Researcher: The target is a GNAT family N-acetyltransferase from an unclassified Colwellia, possibly just one domain of it: MSSTMIIRRYKDDDFEQLAEIYNTAHPDEFYREEGQFSLLPWTEDKHILALLDSSDVYVYEDGAILGFCGYLGRKINWLFVEPNARGKGVAAKLLSYIVPKLPSNAFLFVLKSNVRAIALYEKFGFVAQQEFMIDFQGRNIMLTKMIIKNLSSA

The starting design is a 67-residue minibinder: LLKLSYTEYMLINLREMLRGIRNLPDANSPKSQAQKEWVRKEIKIYEEKDKKEQAEKARREGGGLLQ

Folding the sequences together gives this model.
């Protein structure tokens, strides 16, 4: 094994690196949606530090932070990979790390158009449960709620 | 198919988060209690926003016809 990678808990000093990954990766979730969206950078989000502090957040570090994920209780709020680190299994390794930690009936919301993310979540046992259309910035977008059901029978 | 404003979606999201925390084995731990309190504060913010948005919508659609 020649990897120096670790997965570890987020700490406050990581914020700038996570914000940079979020700001560059989050717009890519909307790539298949028509139109342009005004997405709030984390550096302008007044509530993000409190949400991060309330969440269980983990980072994938291999020299630099290449991705992160996080959940609050039963809800996965984040799974993002540095664009230049894509194709290295970072998202799958982060999910492999957090899925055993999740309570039963953990859930997430994901754009229906984000077919790669949906396929990845399905590989880890999430199934689509419900869809809704929301009005976001004057445009209709489709979201899918996904839930993981058959966590360990402890 | 459910059709929602963004504010309505955020309320569903937050209420499901709150329910999810309440159903944890450690729901009464200090960590879970802090998480619930954060979510409750966010719910109040979005409930006030939803009230304002619903009132504005009713003014445009219903109130205009009655005035």
């Amino acid at each position: 094994m020649s990897s120096t990678m670790i997965i570890r808990r987020y700490k406050d000093d990581d914020f700038e690196q996570l914000a940079e990954i979020y700001n560059t990766a989050h717009p890519d979730e909307f790539y298949r949606e028509e139109g342009q969206f005004s997405l709030l950078p984390w550096t302008e989000d007044k509530h993000i530090l409190a949400l991060l502090d309330s969440s269980d957040v983990y980072v994938y570090e291999d020299g630099a932070i290449l991705g992160f994920c996080g959940y609050l209780g039963r809800k996965i709020n984040w799974l993002f990979v540095e664009p230049n680190a894509r194709g290295k299994g970072v998202a799958a390794k982060l999910l492999s790390y957090i899925v055993p930690k999740l309570p039963s009936n953990a859930f997430l919301f994901v754009l229906k158009s984000n077919v790669r993310a949906i396929a990845l979540y399905e590989k880890f046992g999430f199934v689509a449960q419900q869809e809704f259309m929301i009005d976001f910035q004057g445009r209709n977008i489709m979201l899918t709620k996904m839930i993981i059901k058959n966590l360990s029978s402890a | 198919l459910l059709k929602l404003s963004y504010t309505e979606y955020m309320l569903i999201n937050l209420r499901e988060m709150l329910r999810g925390i309440r159903n944890l084995p450690d729901a009464n731990s200090p960590k879970s209690q802090a998480q619930k309190e954060w979510v409750r504060k966010e719910i109040k913010i979005y409930e006030e926003k939803d009230k304002k948005e619903q009132a504005e919508k009713a003014r445009r659609e219903g109130g205009g016809l009655l005035q």

What is the site like?

Modeller: Target strands supply hydrophobic side chains, including L72, F107, F109, F132, I134 and L143, with K75 and K145 nearby. A helical stretch from K46 to S54 completes the site. All structures and outcomes here come from computation rather than experiment. Each variant is compared with the reference, the best design so far.

Researcher: What happens with L4D and Y9S together?

Modeller: Binder L4 lies in the opening loop, against target F132 and I134, and makes backbone hydrogen bonds with M133 and D135. Y9, in the first helix, touches target F109, F132, I134 and L143. The variant is predicted to bind far more weakly, with no reliable placement on the target. Small polar residues probably cannot cover this hydrophobic patch, though the two effects are not separated.

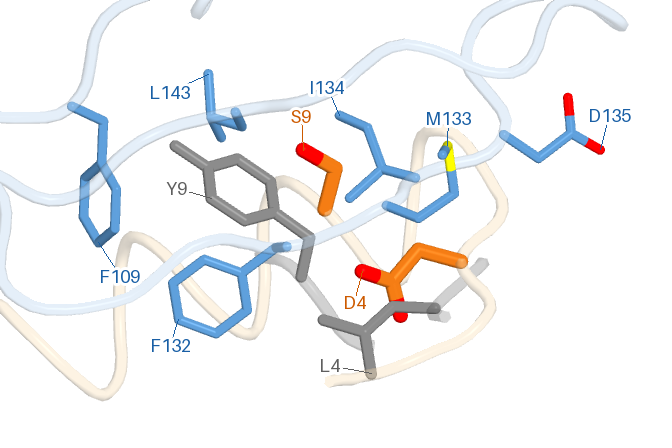
L4D and Y9S near target F109, F132, I134 and L143, with old side chains gray, new ones orange and target residues blue. In every panel, a dashed line is a polar contact in that particular model; the description keeps to bonds found in a majority of the models.

Researcher: What about L1Q?

Modeller: The binder's first residue rests on target E131, M133 and M142. Predicted affinity is about unchanged. Glutamine keeps only the M142 contact, so the others seem dispensable.

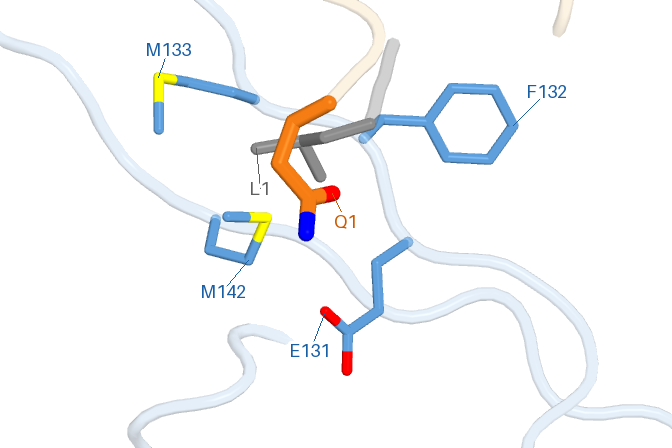
L1Q beside target E131, M133 and M142.

Researcher: And L4E, at the leucine lying against target F132 and I134?

Modeller: It is expected to reduce affinity sharply, and again no dependable bound arrangement emerges. This time position 4 alone is responsible. Burying a carboxylate against hydrophobic side chains is costly, and it may also unsettle the neighbouring backbone hydrogen bonds.

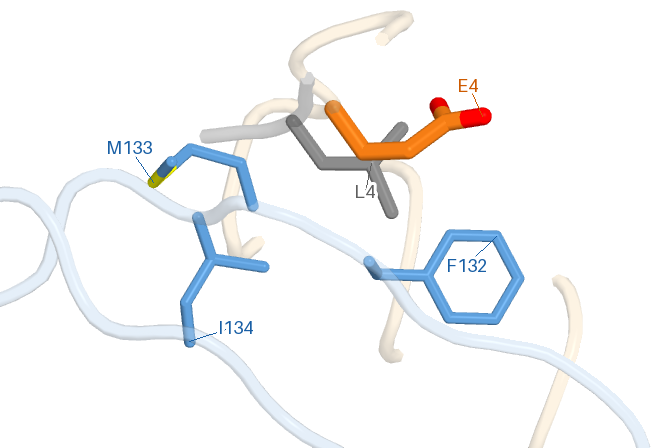
L4E beside target F132, M133 and I134.

Researcher: What does K3H do?

Modeller: Binder K3 leans on target M133. The variant comes out level in the prediction. Histidine makes the same contact, which apparently does not need lysine's charge.

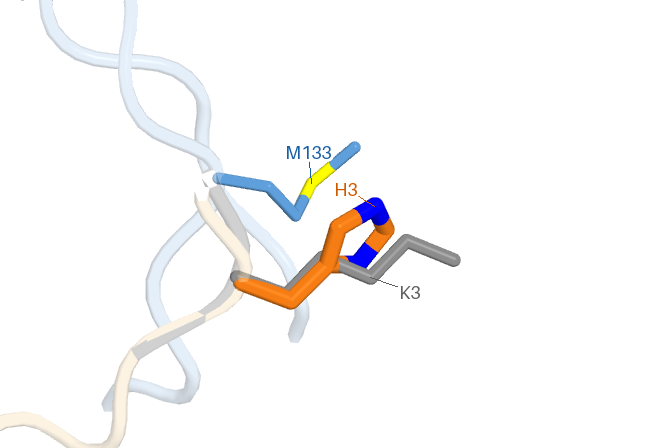
K3H beside target M133.

Researcher: How do L24F and L66P fare together?

Modeller: Binder L24, in the loop between the helices, touches target R74 and P103, while L66 has no lasting contact. The pair is predicted to bind more weakly. F24 only grazes target G73, and binder G20 loses its backbone hydrogen bond to target R74. The ring may fit the loop poorly, but the proline could also contribute.

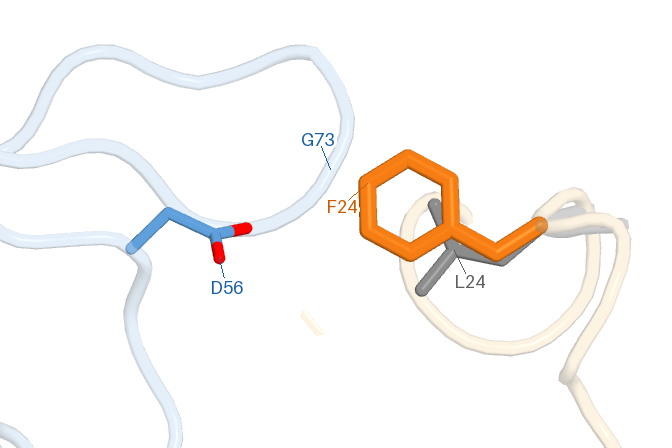
L24F near target D56 and G73, with the old binder superimposed on the new pose.

Researcher: What about L2M with V39L?

Modeller: Binder L2 touches target F132 and pairs its backbone with M133. V39, in the second helix, just brushes target L72. No real change in affinity is expected. M2 gives up the side-chain contact but keeps the backbone bond, and L39 remains peripheral.

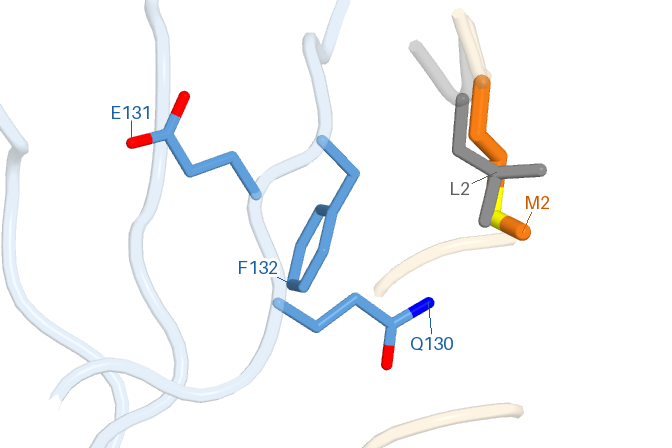
L2M near target Q130, E131 and F132.

Researcher: And L2I, replacing that same leucine beside target F132?

Modeller: The prediction puts it even with the reference. Isoleucine preserves both the F132 contact and the backbone bond to target M133, so its branching seems easily accommodated.

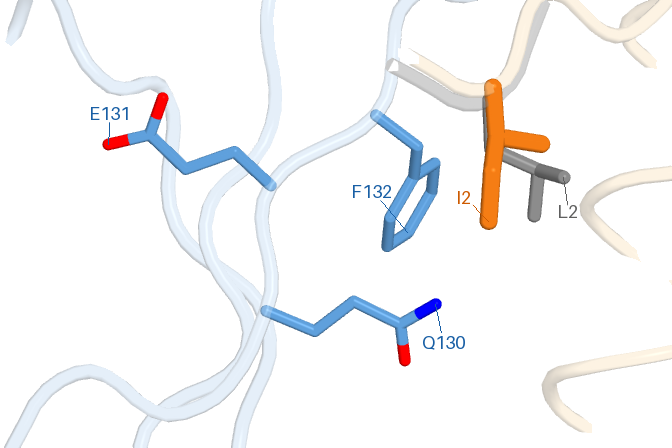
L2I near target Q130, E131 and F132.

Researcher: What does Q33K do?

Modeller: Binder Q33, in the second helix, makes no consistent contact with the target. Predicted binding stays about the same. Lysine finds no partner either, which probably explains why its charge matters so little.

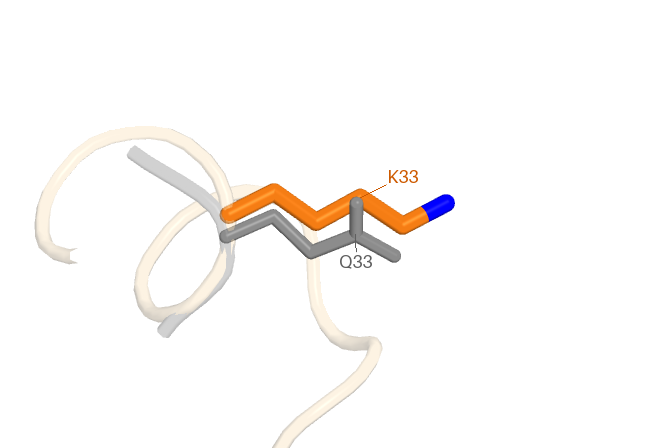
Q33K, with no target residue close enough to draw.

Researcher: How about L1Y with E42S?

Modeller: Binder L1 touches target E131, M133 and M142, while E42, in the second helix, barely reaches target H47. This variant also comes out level in the prediction. Tyrosine keeps the leucine's partners, and serine loses what was only a marginal contact.

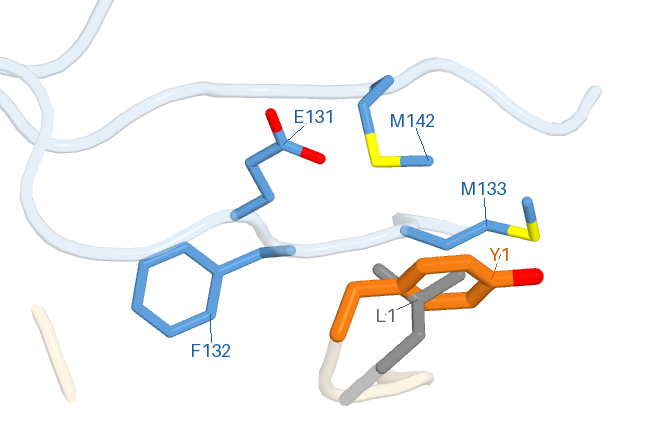
L1Y beside target E131, M133 and M142.

Researcher: And L2Y, at the leucine that touches target F132 and bonds to the M133 backbone?

Modeller: It is expected to leave affinity much as it is. Y2 hardly meets the target, but binder K3 gains contact with target D135 and a hydrogen bond to N140. The start of the chain seems able to rearrange at little cost.

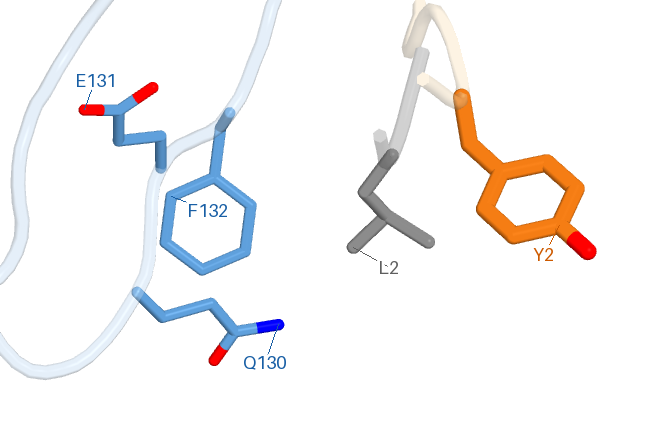
L2Y near target Q130, E131 and F132.

Researcher: What happens with L1Q and E16Y together?

Modeller: Binder L1 rests on target E131, M133 and M142. E16, in the first helix, lies against target F107 and forms a salt bridge with K145. The variant is predicted to bind more tightly and becomes the reference. Q1 only skims target E131, while Y16 lies against F107 and K145 and hydrogen-bonds to Q130. Binder M10 and W38 also reach target H47, though L2 and Y6 lose backbone bonds. Since L1Q alone is neutral, tyrosine is the likely cause. Its ring may cover this aromatic surface well enough to outweigh the lost salt bridge.

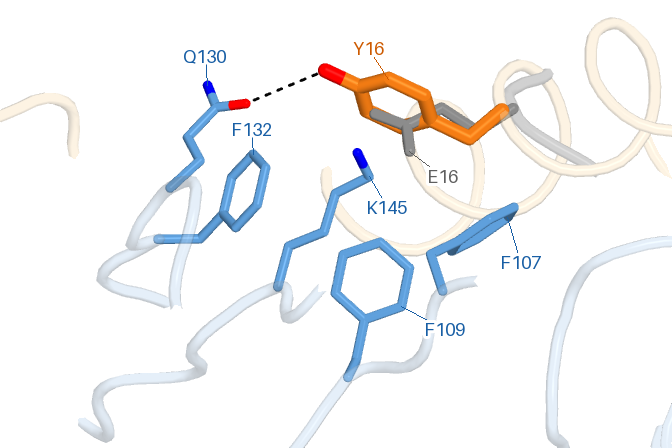
E16Y among target F107, F109, Q130, F132 and K145.

Researcher: What about Y16E with L24F?

Modeller: Binder Y16 has those contacts with target F107, K145 and Q130, and L24 touches target R74 and P103. The pair comes out far behind in the prediction. E16 still touches target F107 but forms its salt bridge with R74. F24 lies on target G73, and binder G20 again loses its bond to R74. Removing the tyrosine and enlarging the loop residue may both hurt.

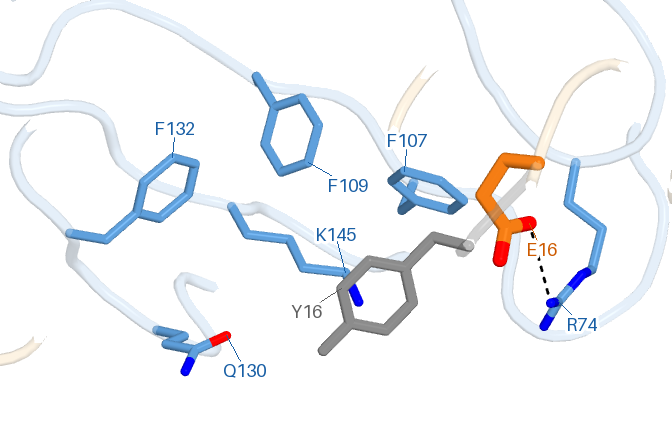
Y16E near target R74, F107, F109, Q130 and K145.

Researcher: How does Y6L fare?

Modeller: Binder Y6, at the start of the first helix, rests on target F136. The mutation is expected to reduce affinity. Leucine still touches F136, but binder M10 and W38 come away from target H47. An aromatic ring may seat the helix better against that phenylalanine.

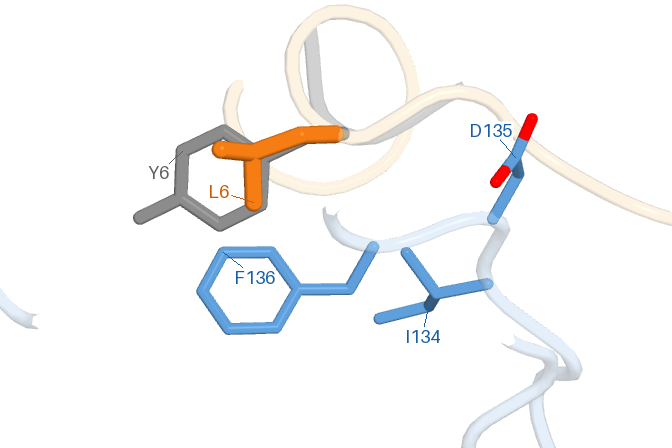
Y6L beside target I134, D135 and F136.

Researcher: And Y9F with M17Q?

Modeller: In this reference, binder Y9 touches target F109, I134 and L143, and M17, further along the helix, touches target L72 and K75. Predicted affinity hardly moves. F9 keeps those partners and adds target F132, while Q17 keeps the methionine's contacts. The tyrosine hydroxyl looks dispensable, unless the two mutations offset each other.

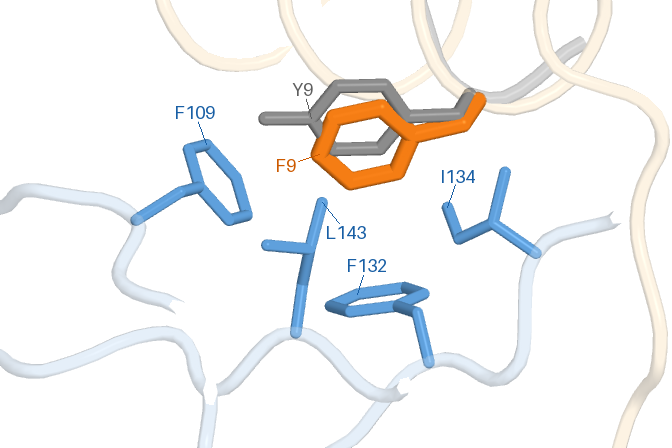
Y9F among target F109, F132, I134 and L143.

Researcher: What about M17H, replacing the methionine that lies on target L72 and K75?

Modeller: It is expected to enhance affinity, and this variant becomes the reference. The binder shifts, with H17 settling against target A50, L51 and L72 and hydrogen-bonding to S54. Binder L2 and Y6 regain their backbone bonds, while N13 loses hold of target K75 and F109. Glutamine is polar too and brings no gain alongside Y9F, so the advantage may lie in a compact ring that can both pack and hydrogen-bond.

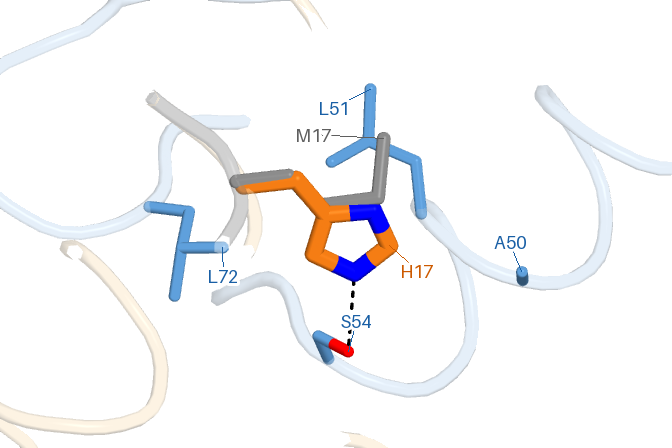
M17H near target A50, L51, S54 and L72, with the old binder superimposed on the new pose.

Researcher: How do Y9M and I21Y do together?

Modeller: Binder Y9 now touches target F109, F132, I134 and L143, and I21, in the same helix, touches target S54. The variant is predicted to bind much more weakly. M9 loses target F132, Y21 reaches L72 as well as S54, and binder H17 leaves target A50. A flexible chain may fill the patch less well than a ring, or Y21 may crowd the histidine. Neither mutation is isolated.

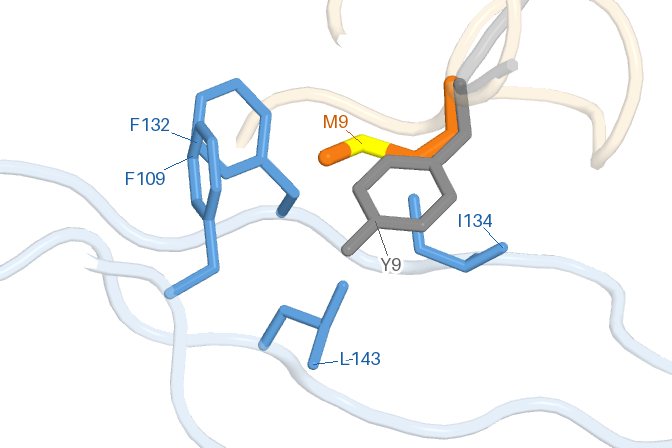
Y9M among target F109, F132, I134 and L143.

Researcher: What does L14T do?

Modeller: Binder L14, in the first helix, has only a glancing contact with target H47. The variant comes out far behind in the prediction. Threonine makes no lasting contact, and binder I12, Y16 and H17 lose target F109, K75 and A50, respectively. The direct contact is too slight to explain this. Threonine is a poorer helix former, so it may disturb the helix carrying those residues.

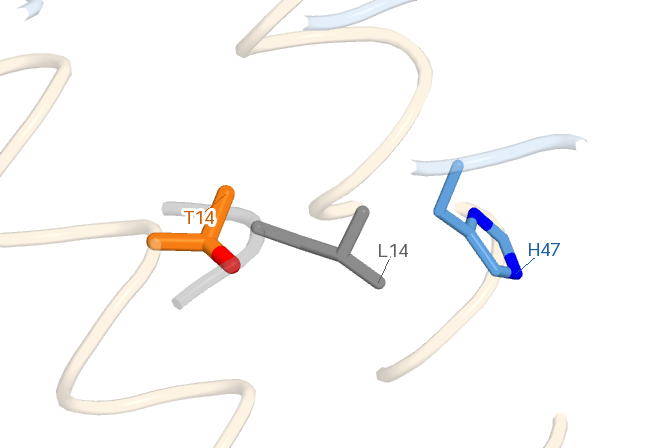
L14T near target H47.

Researcher: And Y9W, at the tyrosine touching target F109, F132, I134 and L143?

Modeller: A large drop in affinity is predicted. Tryptophan keeps all those partners, so its own contacts do not explain the result. Binder L2 loses target F132 and its backbone bond to M133, and I12 moves from target F109 to F132. The larger ring may displace its neighbours, suggesting a space sized for tyrosine or phenylalanine.

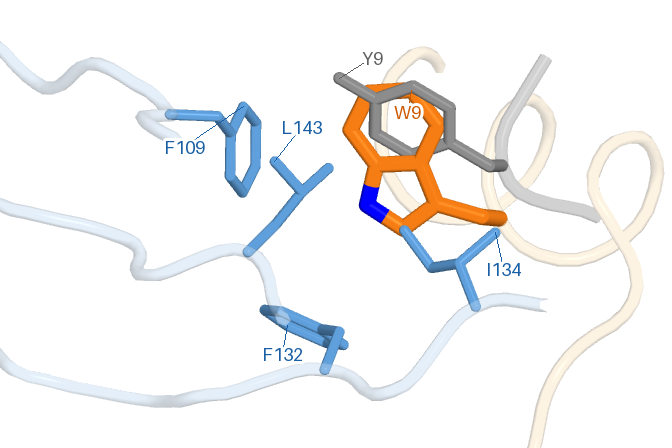
Y9W among target F109, F132, I134 and L143.

Researcher: What about S32R?

Modeller: Binder S32, in the second helix, has no persistent contact with the target. The variant is predicted to bind more tightly and becomes the reference. Arginine hydrogen-bonds to the backbone of target S54. Binder Q35 loses its hydrogen bond to that serine, while H17 gains packing against it. The long side chain probably bridges a gap that serine cannot span.

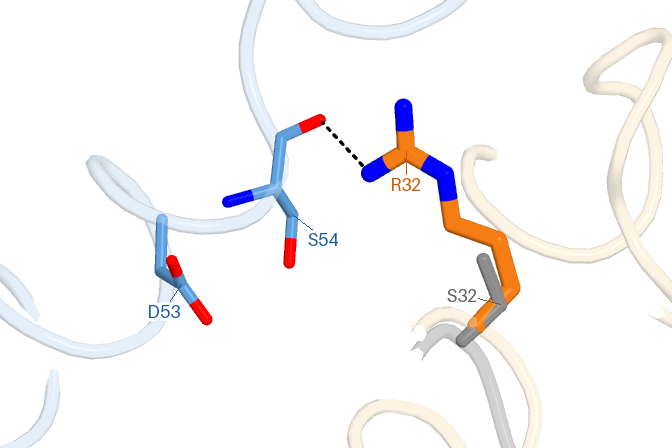
S32R near target D53 and S54.

Researcher: Which design is best overall?

Modeller: The one carrying L1Q, E16Y, M17H and S32R, which comes out far ahead of the start in the prediction: QLKLSYTEYMLINLRYHLRGIRNLPDANSPKRQAQKEWVRKEIKIYEEKDKKEQAEKARREGGGLLQ

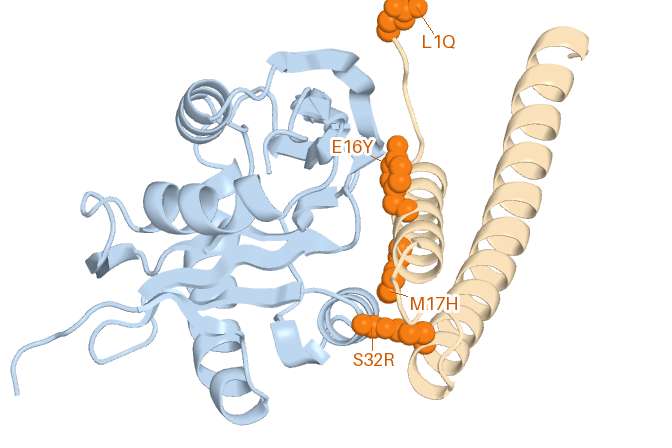
The final complex, with the target pale blue, the binder pale orange and side chains that differ from the start as orange spheres.

Researcher: So what does this target want from a binder?

Modeller: On the strands, the predictions favor hydrophobic and aromatic cover. That means leucine at binder position 4, with backbone bonds to target M133 and D135, and tyrosine at 6 against target F136. Position 9 suits tyrosine or probably phenylalanine, and 16 suits tyrosine, which ends up against target K75, F107 and F109.

On the target's helical side, they favor side chains that hydrogen-bond around S54: histidine at binder position 17 and arginine at 32, with leucine kept at 14. Binder positions 1 to 3 and 33 tolerate the substitutions tried.

The predictions argue against an acid at 4, leucine at 6, tryptophan at 9 and threonine at 14. Phenylalanine at 24, serine or methionine at 9, and tyrosine at 21 are also suspect, though each appears only alongside another mutation.